The target is the archaeal osmotically inducible protein OsmC: MFGRVEWKGESKVDCFNEAGDCIEIDWDNGPTPVQIVLQMIGACSLADIQTGLKDREISRIYIELSGQRKTEAPKVFTAIEMNYFIEGDAPKRLARKLVEKSHEKYCTVSNMFKSTVDISSNVFVNGETC

The starting design is a 66-residue minibinder: PEELVEEIREADEDEMYRIIIGAGAKVLDDDDFMEYLDRLADAETREESIQVFREMMERAEEKRNQ

A model of the two together, with the target as the first chain:
């Protein structure tokens, strides 16, 4: 796997994959590198959820993430809470199973953190806890 | 299904899971799908994951013939 990161002046950075797709970051004004790391845990897991629900009428899937960090440098994450919100025709038991297995195995990004970060999840389908 | 098996063999691991999970979501009822999500998570090798996929397809065929 290949990537390129290029300074664009001031606090701005462009991040490229091998295909040349770009993510823009700004270490002063956001999105910051640490913000992107948090968000990519969600993006990776969301793909597992959507894939497991792809044959259903789903109108919305989103994840809210909050992370606790050490107070001293390096301010690494110590805990991350992930709240999954699904709107549409998703059985609550299936939604919960998909989230559980995403963290257990399918989500590579969250599995990179499991040894050092306490990751917890809550799942809501149409506003109801799973 | 043999076209998907070859696609699974050539895929990276993330893509492999998307193919297998997506197939299960389409062809299995919820209870069977949840069981095969467990079995897929327990597979330790690509060949074990392919075997789970084959069993998913066989299970789906059994249900259609009931």
């Amino acid at each position: 796997m290949f990537g390129r990161v290029e300074w664009k002046g001031e606090s701005k950075v462009d991040c490229f994959n091998e295909a040349g797709d770009c993510i823009e970051i700004d270490w002063d004004n956001g999105p910051t590198p640490v913000q992107i790391v948090l968000q990519m845990i969600g993006a990776c897991s969301l793909a597992d959820i959507q894939t497991g629900l792809k044959d259903r009428e789903i109108s919305r899937i989103y994840i809210e993430l909050s992370g606790q960090r050490k107070t001293e440098a390096p301010k690494v994450f110590t805990a991350i809470e992930m709240n999954y919100f699904i709107e549409g025709d998703a059985p609550k038991r299936l939604a919960r199973k998909l989230v559980e297995k995403s963290h257990e195995k399918y989500c590579t990004v969250s599995n990179m953190f499991k040894s050092t970060v306490d990751i917890s999840s809550n799942v809501f389908v149409n506003g109801e806890t799973c | 299904p043999e076209e998907l098996v070859e696609e699974i063999r050539e895929a990276d691991e993330d893509e492999m899971y998307r193919i297998i999970i997506g197939a299960g979501a389409k062809v299995l009822d919820d209870d069977d799908f949840m069981e095969y999500l467990d079995r897929l998570a327990d597979a330790e090798t690509r060949e074990e994951s392919i075997q789970v996929f084959r069993e998913m397809m066989e299970r789906a065929e059994e249900k259609r013939n009931q």

The binder's second and third helices lie against a site that includes the target's helical Thr51, Gly52, Leu94 and Leu98, a loop bearing Lys105 and Tyr106, and the basic Arg93, Lys97 and Lys101. Structures here are computed, and so is every verdict on whether binding rises, falls or holds; nothing is measured.

## Positions 34 and 38

What do M34Q and D38E do? The binder's Met34 rests on the target's Arg93, Leu94 and Lys97, while Asp38 forms salt bridges with Lys97 and Lys101. The variant is expected to be a weaker binder. Gln34 and Glu38 keep the same partners, so the contacts leave the loss unexplained.

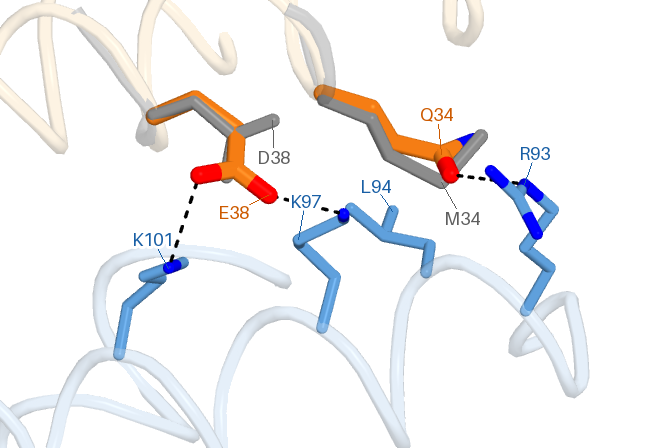
M34Q and D38E near Arg93, Leu94, Lys97 and Lys101, with old side chains gray, new ones orange and target residues blue. Each close-up shows one of several predicted models, with close polar atoms joined by dashes; a bond that most other predictions lack is treated as absent in the text.

## Positions 26 and 31

How do K26H and D31E fare? Lys26 only grazes the target's Asp55, and Asp31 pairs with Arg93. The combination is predicted to be advantageous and becomes the running best. His26 sits against Asp55 and hydrogen-bonds to it, a plausible source of the gain, while Glu31 preserves the salt bridge.

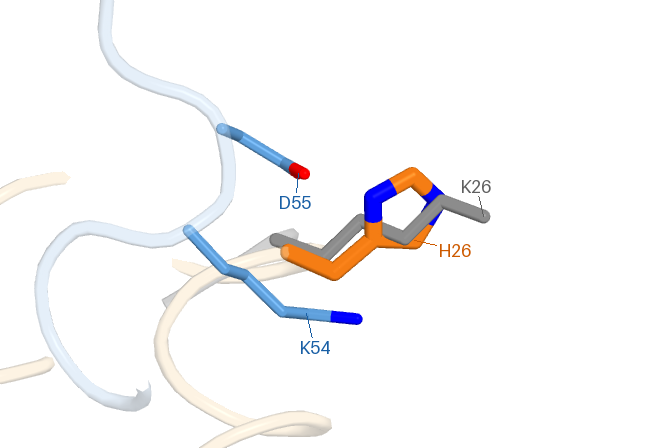
K26H beside the target's Lys54 and Asp55.

## Positions 25 and 40

What follows from A25P and L40I? Ala25 lies against the target's Gly52, and Leu40 against Tyr106. This pair is predicted to be very damaging. Those contacts survive and Pro25 adds Asp55, but proline and branched isoleucine may suit these helices poorly.

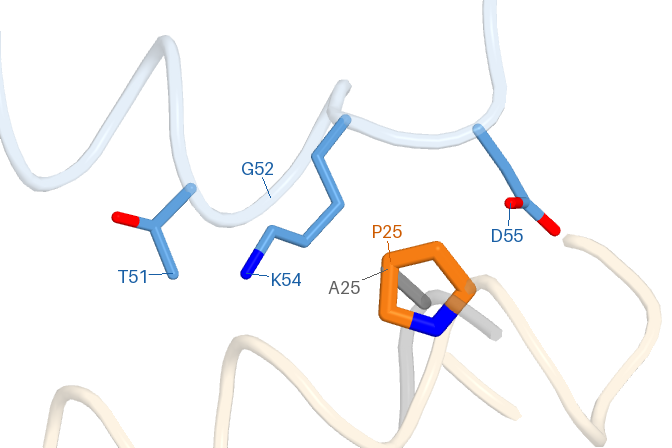
A25P near the target's Gly52 and Asp55.

## Positions 33 and 41

What about F33I with A41I? Phe33 covers the target's Gly52 and Leu94; Ala41 touches Lys105 and Tyr106. A much weaker binder is expected. Ile33 loses Gly52, and although Ile41 reaches Lys101 and Glu104, the binder's Leu37 and Asp38 lose packing. Extra bulk at 41 may disturb its neighbors.

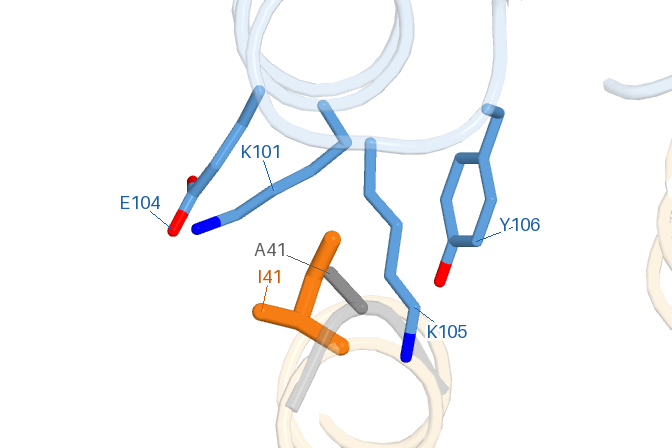
A41I among the target's Lys101, Glu104, Lys105 and Tyr106.

## Positions 14 and 30

What happens when D14E and D30E lengthen two acids? Asp14 hydrogen-bonds to the target's Thr108, and Asp30 forms a salt bridge with Arg56. The variant is expected to be a stronger binder, so both edits join the running best. Glu14 keeps its bond and adds packing on Thr108, while Glu30 trades Arg56 for Pro91. The added packing may outweigh the lost charge pair.

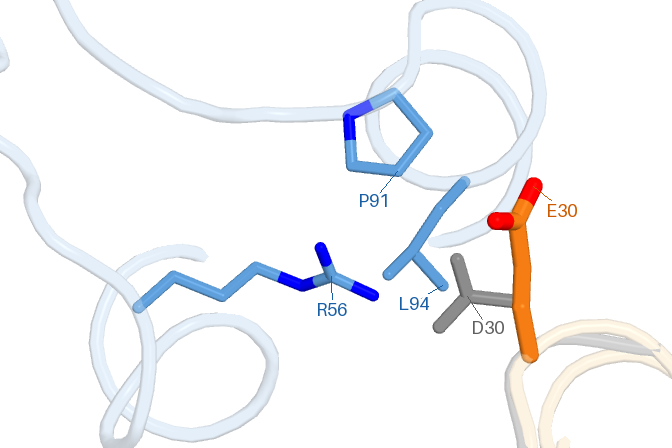
D30E near the target's Arg56, Pro91 and Leu94.

## Positions 17 and 34

How does the interface respond to Y17W and M34D? Tyr17 leans on the target's Tyr106, and Met34 on Arg93, Leu94 and Lys97. The edits are predicted to be severely damaging. Trp17 adds Lys105, and Asp34 forms salt bridges with Arg93 and Lys97 but leaves Leu94. Charge pairing may be a poor substitute for methionine's nonpolar cover.

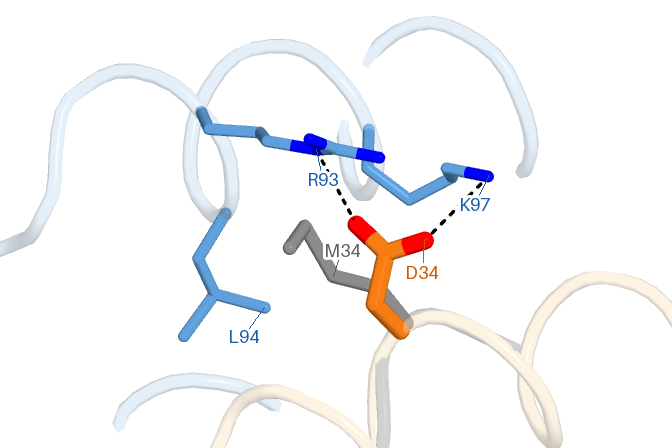
M34D beside the target's Arg93, Leu94 and Lys97.

## Positions 18 and 34

Do R18H and M34P help or hurt? Arg18 now just brushes the target's Thr51, while Met34 spans Arg93, Leu94 and Lys97. The result is expected to be a far weaker binder. His18 gains packing and a hydrogen bond to Asp48, but Pro34 retains only Lys97 and probably strains its helix.

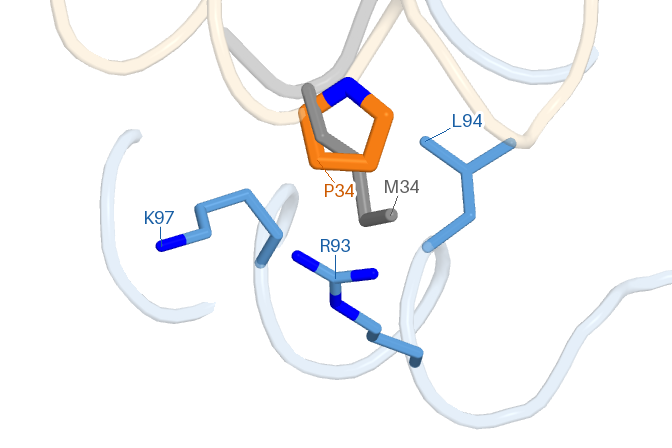
M34P by the target's Arg93, Leu94 and Lys97.

## Positions 22 and 41

What comes of G22D and A41Q? Gly22 scarcely meets the target's Thr51 and Lys54. Ala41 nestles against Lys101 and Tyr106, its backbone bonded to Lys105. This variant is predicted to be highly damaging. Asp22 pairs with Lys54 and Gln41 hydrogen-bonds to Lys101 and Glu104, yet the binder's Leu37 loses its packing. As with isoleucine, a larger residue at 41 may unseat it.

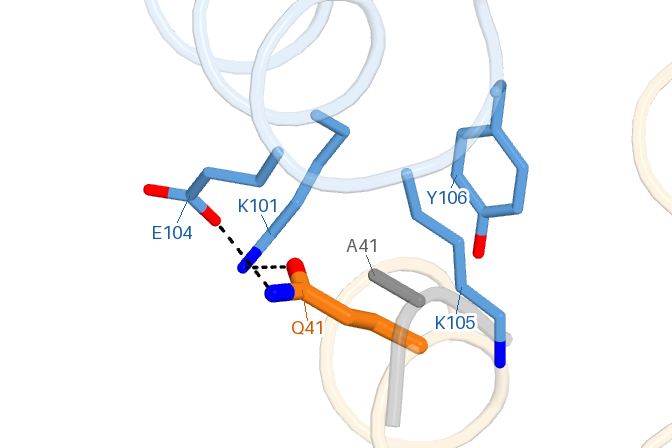
A41Q amid the target's Lys101, Glu104, Lys105 and Tyr106.

## Positions 21 and 31

Where do I21Y and E31R lead? Ile21 contacts the target's Thr51 and Tyr106, and Glu31 pairs with Arg93. A much weaker binder is expected. Arg31 finds no stable partner. Tyr21 also reaches Asp48, Gly52 and Leu98, but the binder's Leu37 loses packing on Lys97 and Tyr106. Crowding, the reversed charge or both could be responsible.

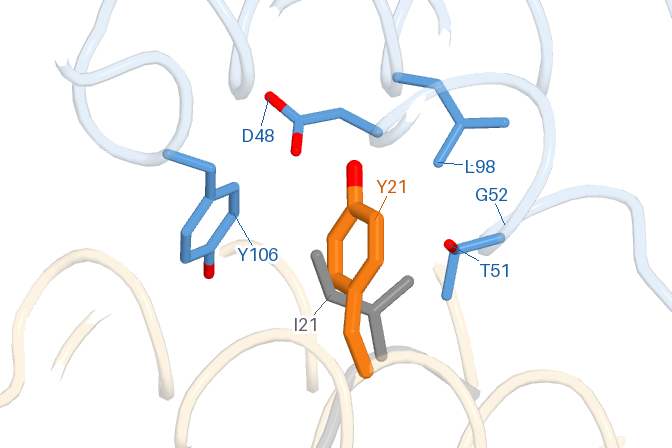
I21Y near the target's Asp48, Thr51, Leu98 and Tyr106.

## Positions 14 and 37

What is the effect of E14L with L37F? Glu14 bonds to the target's Thr108. Leu37 sits among Lys97, Leu98 and Tyr106, with a backbone hydrogen bond to Tyr106. The pair is predicted to be very damaging, and no reliable bound arrangement emerges. Leucine cannot make glutamate's side-chain hydrogen bond, and phenylalanine may overfill the space at 37.

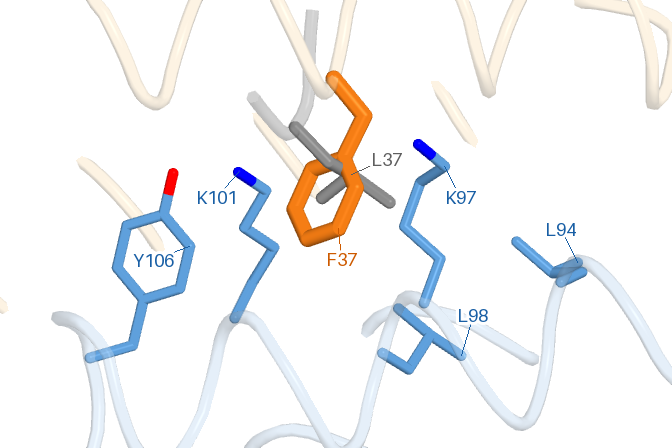
L37F with the target's Lys97, Leu98 and Tyr106.

## Positions 37 and 40

How do L37I and L40A turn out? Both binder leucines press on the target's Tyr106, and Leu37 also meets Lys97 and Leu98. The variant is expected to be a far weaker binder. Ile37 swaps its Tyr106 packing for Lys101, and Ala40 hardly reaches the tyrosine. Uncovering that ring is a likely cost.

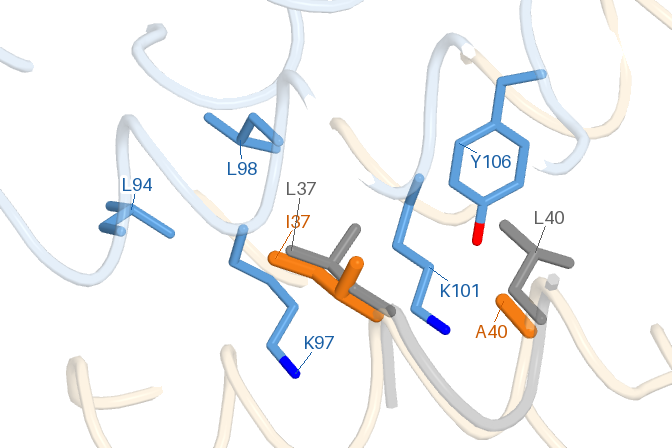
L37I and L40A around the target's Leu98, Lys101 and Tyr106.

## Positions 33 and 38

What do F33L and D38Q bring? Phe33 lies over the target's Gly52 and Leu94, and Asp38 offsets the charges of Lys97 and Lys101. Together the edits are predicted to be damaging. Leu33 misses Gly52, and neutral Gln38 replaces salt bridges with hydrogen bonds; either could loosen the fit.

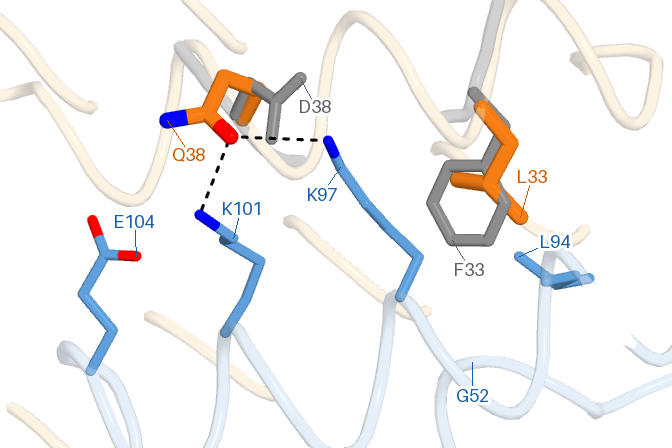
D38Q and F33L near the target's Gly52, Leu94, Lys97 and Lys101.

## Positions 33 and 37

What if F33Q accompanies L37I? Phe33 touches the target's Gly52 and Leu94, and Leu37 touches Lys97, Leu98 and Tyr106. A weaker binder is expected. Gln33 keeps Leu94 and hydrogen-bonds to Gly52's backbone, while Ile37 again gives up packing on Tyr106. The drop is milder than when L37I came with L40A, hinting that Leu40 matters.

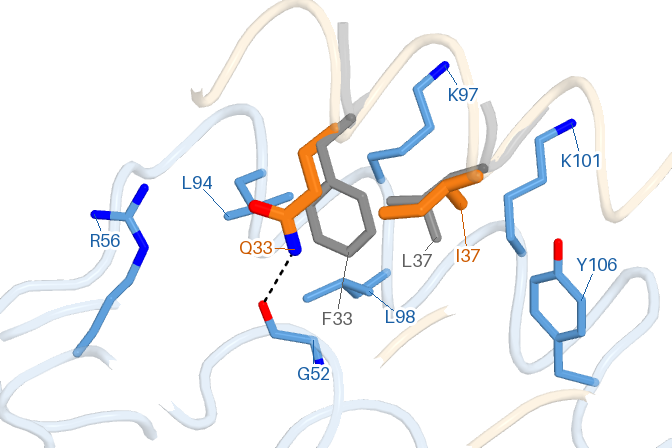
L37I and F33Q by the target's Gly52, Leu94, Leu98 and Tyr106.

## Positions 25 and 40 again

How are the rings of A25F and L40F received? Ala25 faces the target's Gly52, and Leu40 faces Tyr106. The edits are predicted to be severely damaging, leaving the binder's placement uncertain. Glycine lets a helix approach closely, so there may be no room for phenylalanine at 25, though L40F could contribute.

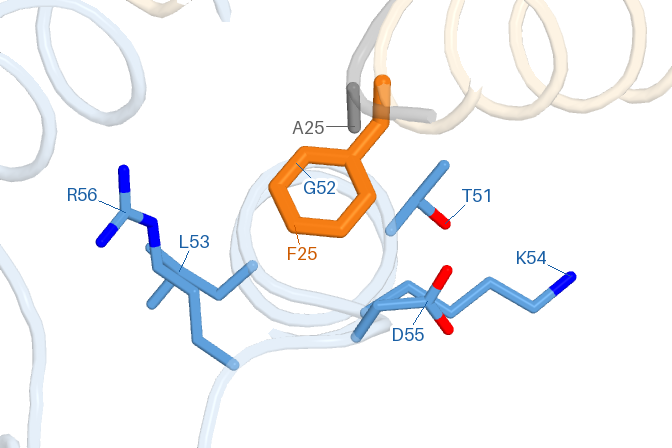
A25F near the target's Thr51, Gly52 and Asp55.

## Positions 18 and 37

What do R18E and L37K change? Arg18 skims the target's Thr51, while Leu37 is tucked against Lys97, Leu98 and Tyr106. This is expected to be a much weaker binder, with no dependable model of the complex. Lys37 would bring positive charge to a nonpolar spot beside Lys97, a plausible penalty.

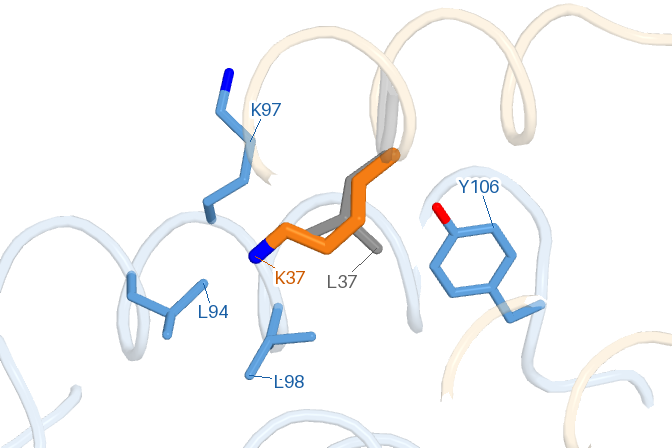
L37K laid onto the earlier design's pose, near the target's Lys97, Leu98 and Tyr106.

## Positions 31 and 42

What happens when E31Q and D42A remove two charges? Glu31 pairs with the target's Arg93, and Asp42 sits near the similarly charged Glu104. The edits are predicted to be tolerated, with about equal binding, and the running best stands. Gln31 only grazes Arg93, and Ala42 makes no lasting contact. Lost attraction and relieved repulsion may cancel, or both may matter little.

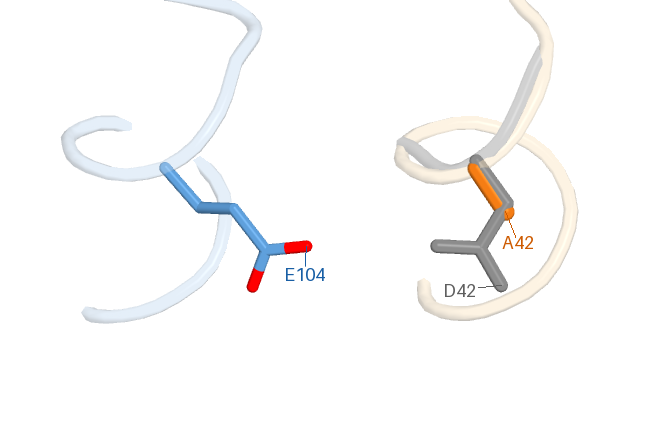
D42A beside the target's Glu104.

## Positions 33 and 34

How does F33R combine with M34A? Phe33 and Met34 share the target's Leu94, with Phe33 also on Gly52 and Met34 on Arg93 and Lys97. The variant is predicted to be very damaging, and no trustworthy binding position is found. Replacing both probably strips Leu94 of its nonpolar cover.

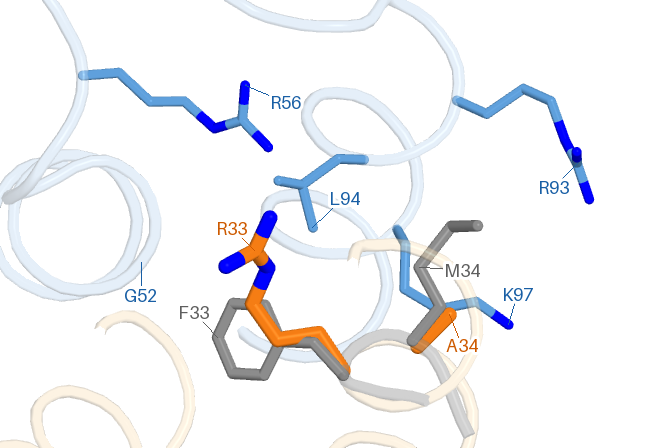
M34A and F33R laid onto the earlier design's pose, near the target's Gly52, Arg93, Leu94 and Lys97.

## What the target wants

The overall best carries D14E, K26H, D30E and D31E, and is expected to be a stronger binder than the start: PEELVEEIREADEEEMYRIIIGAGAHVLDEEDFMEYLDRLADAETREESIQVFREMMERAEEKRNQ

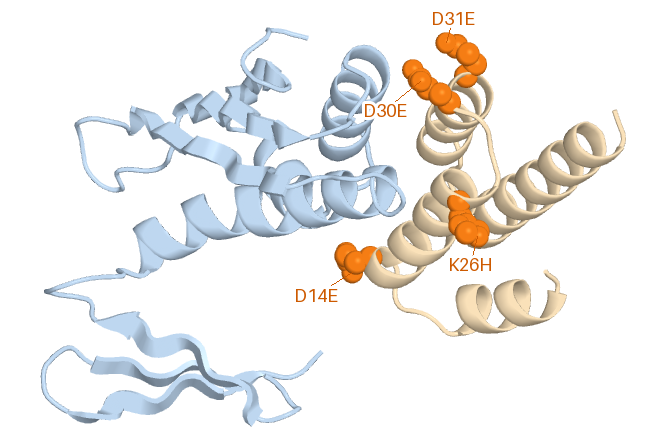
The final complex, target pale blue and binder pale orange, with side chains that differ from the start as orange spheres.

Because edits come in pairs, individual preferences are inferences. The predictions favor keeping the binder's largely nonpolar center: Phe33 and Met34 over the target's Leu94, Leu37 against Leu98, and Tyr17, Ile21, Leu37 and Leu40 around Tyr106. They favor small alanines at 25, facing Gly52, and at 41, where the backbone bonds to Lys105, and aspartate at 38 for Lys97 and Lys101.

The predicted gains come from polar residues at the rim: glutamate at 14 for Thr108 and at 30 by Pro91, and histidine at 26 for Asp55 alongside glutamate at 31 for Arg93. The charges at 31 and 42 appear dispensable together. The predictions discourage helical prolines, extra bulk at 21, 25, 37 or 41, and charged replacements in the center, even when an edit adds contacts of its own.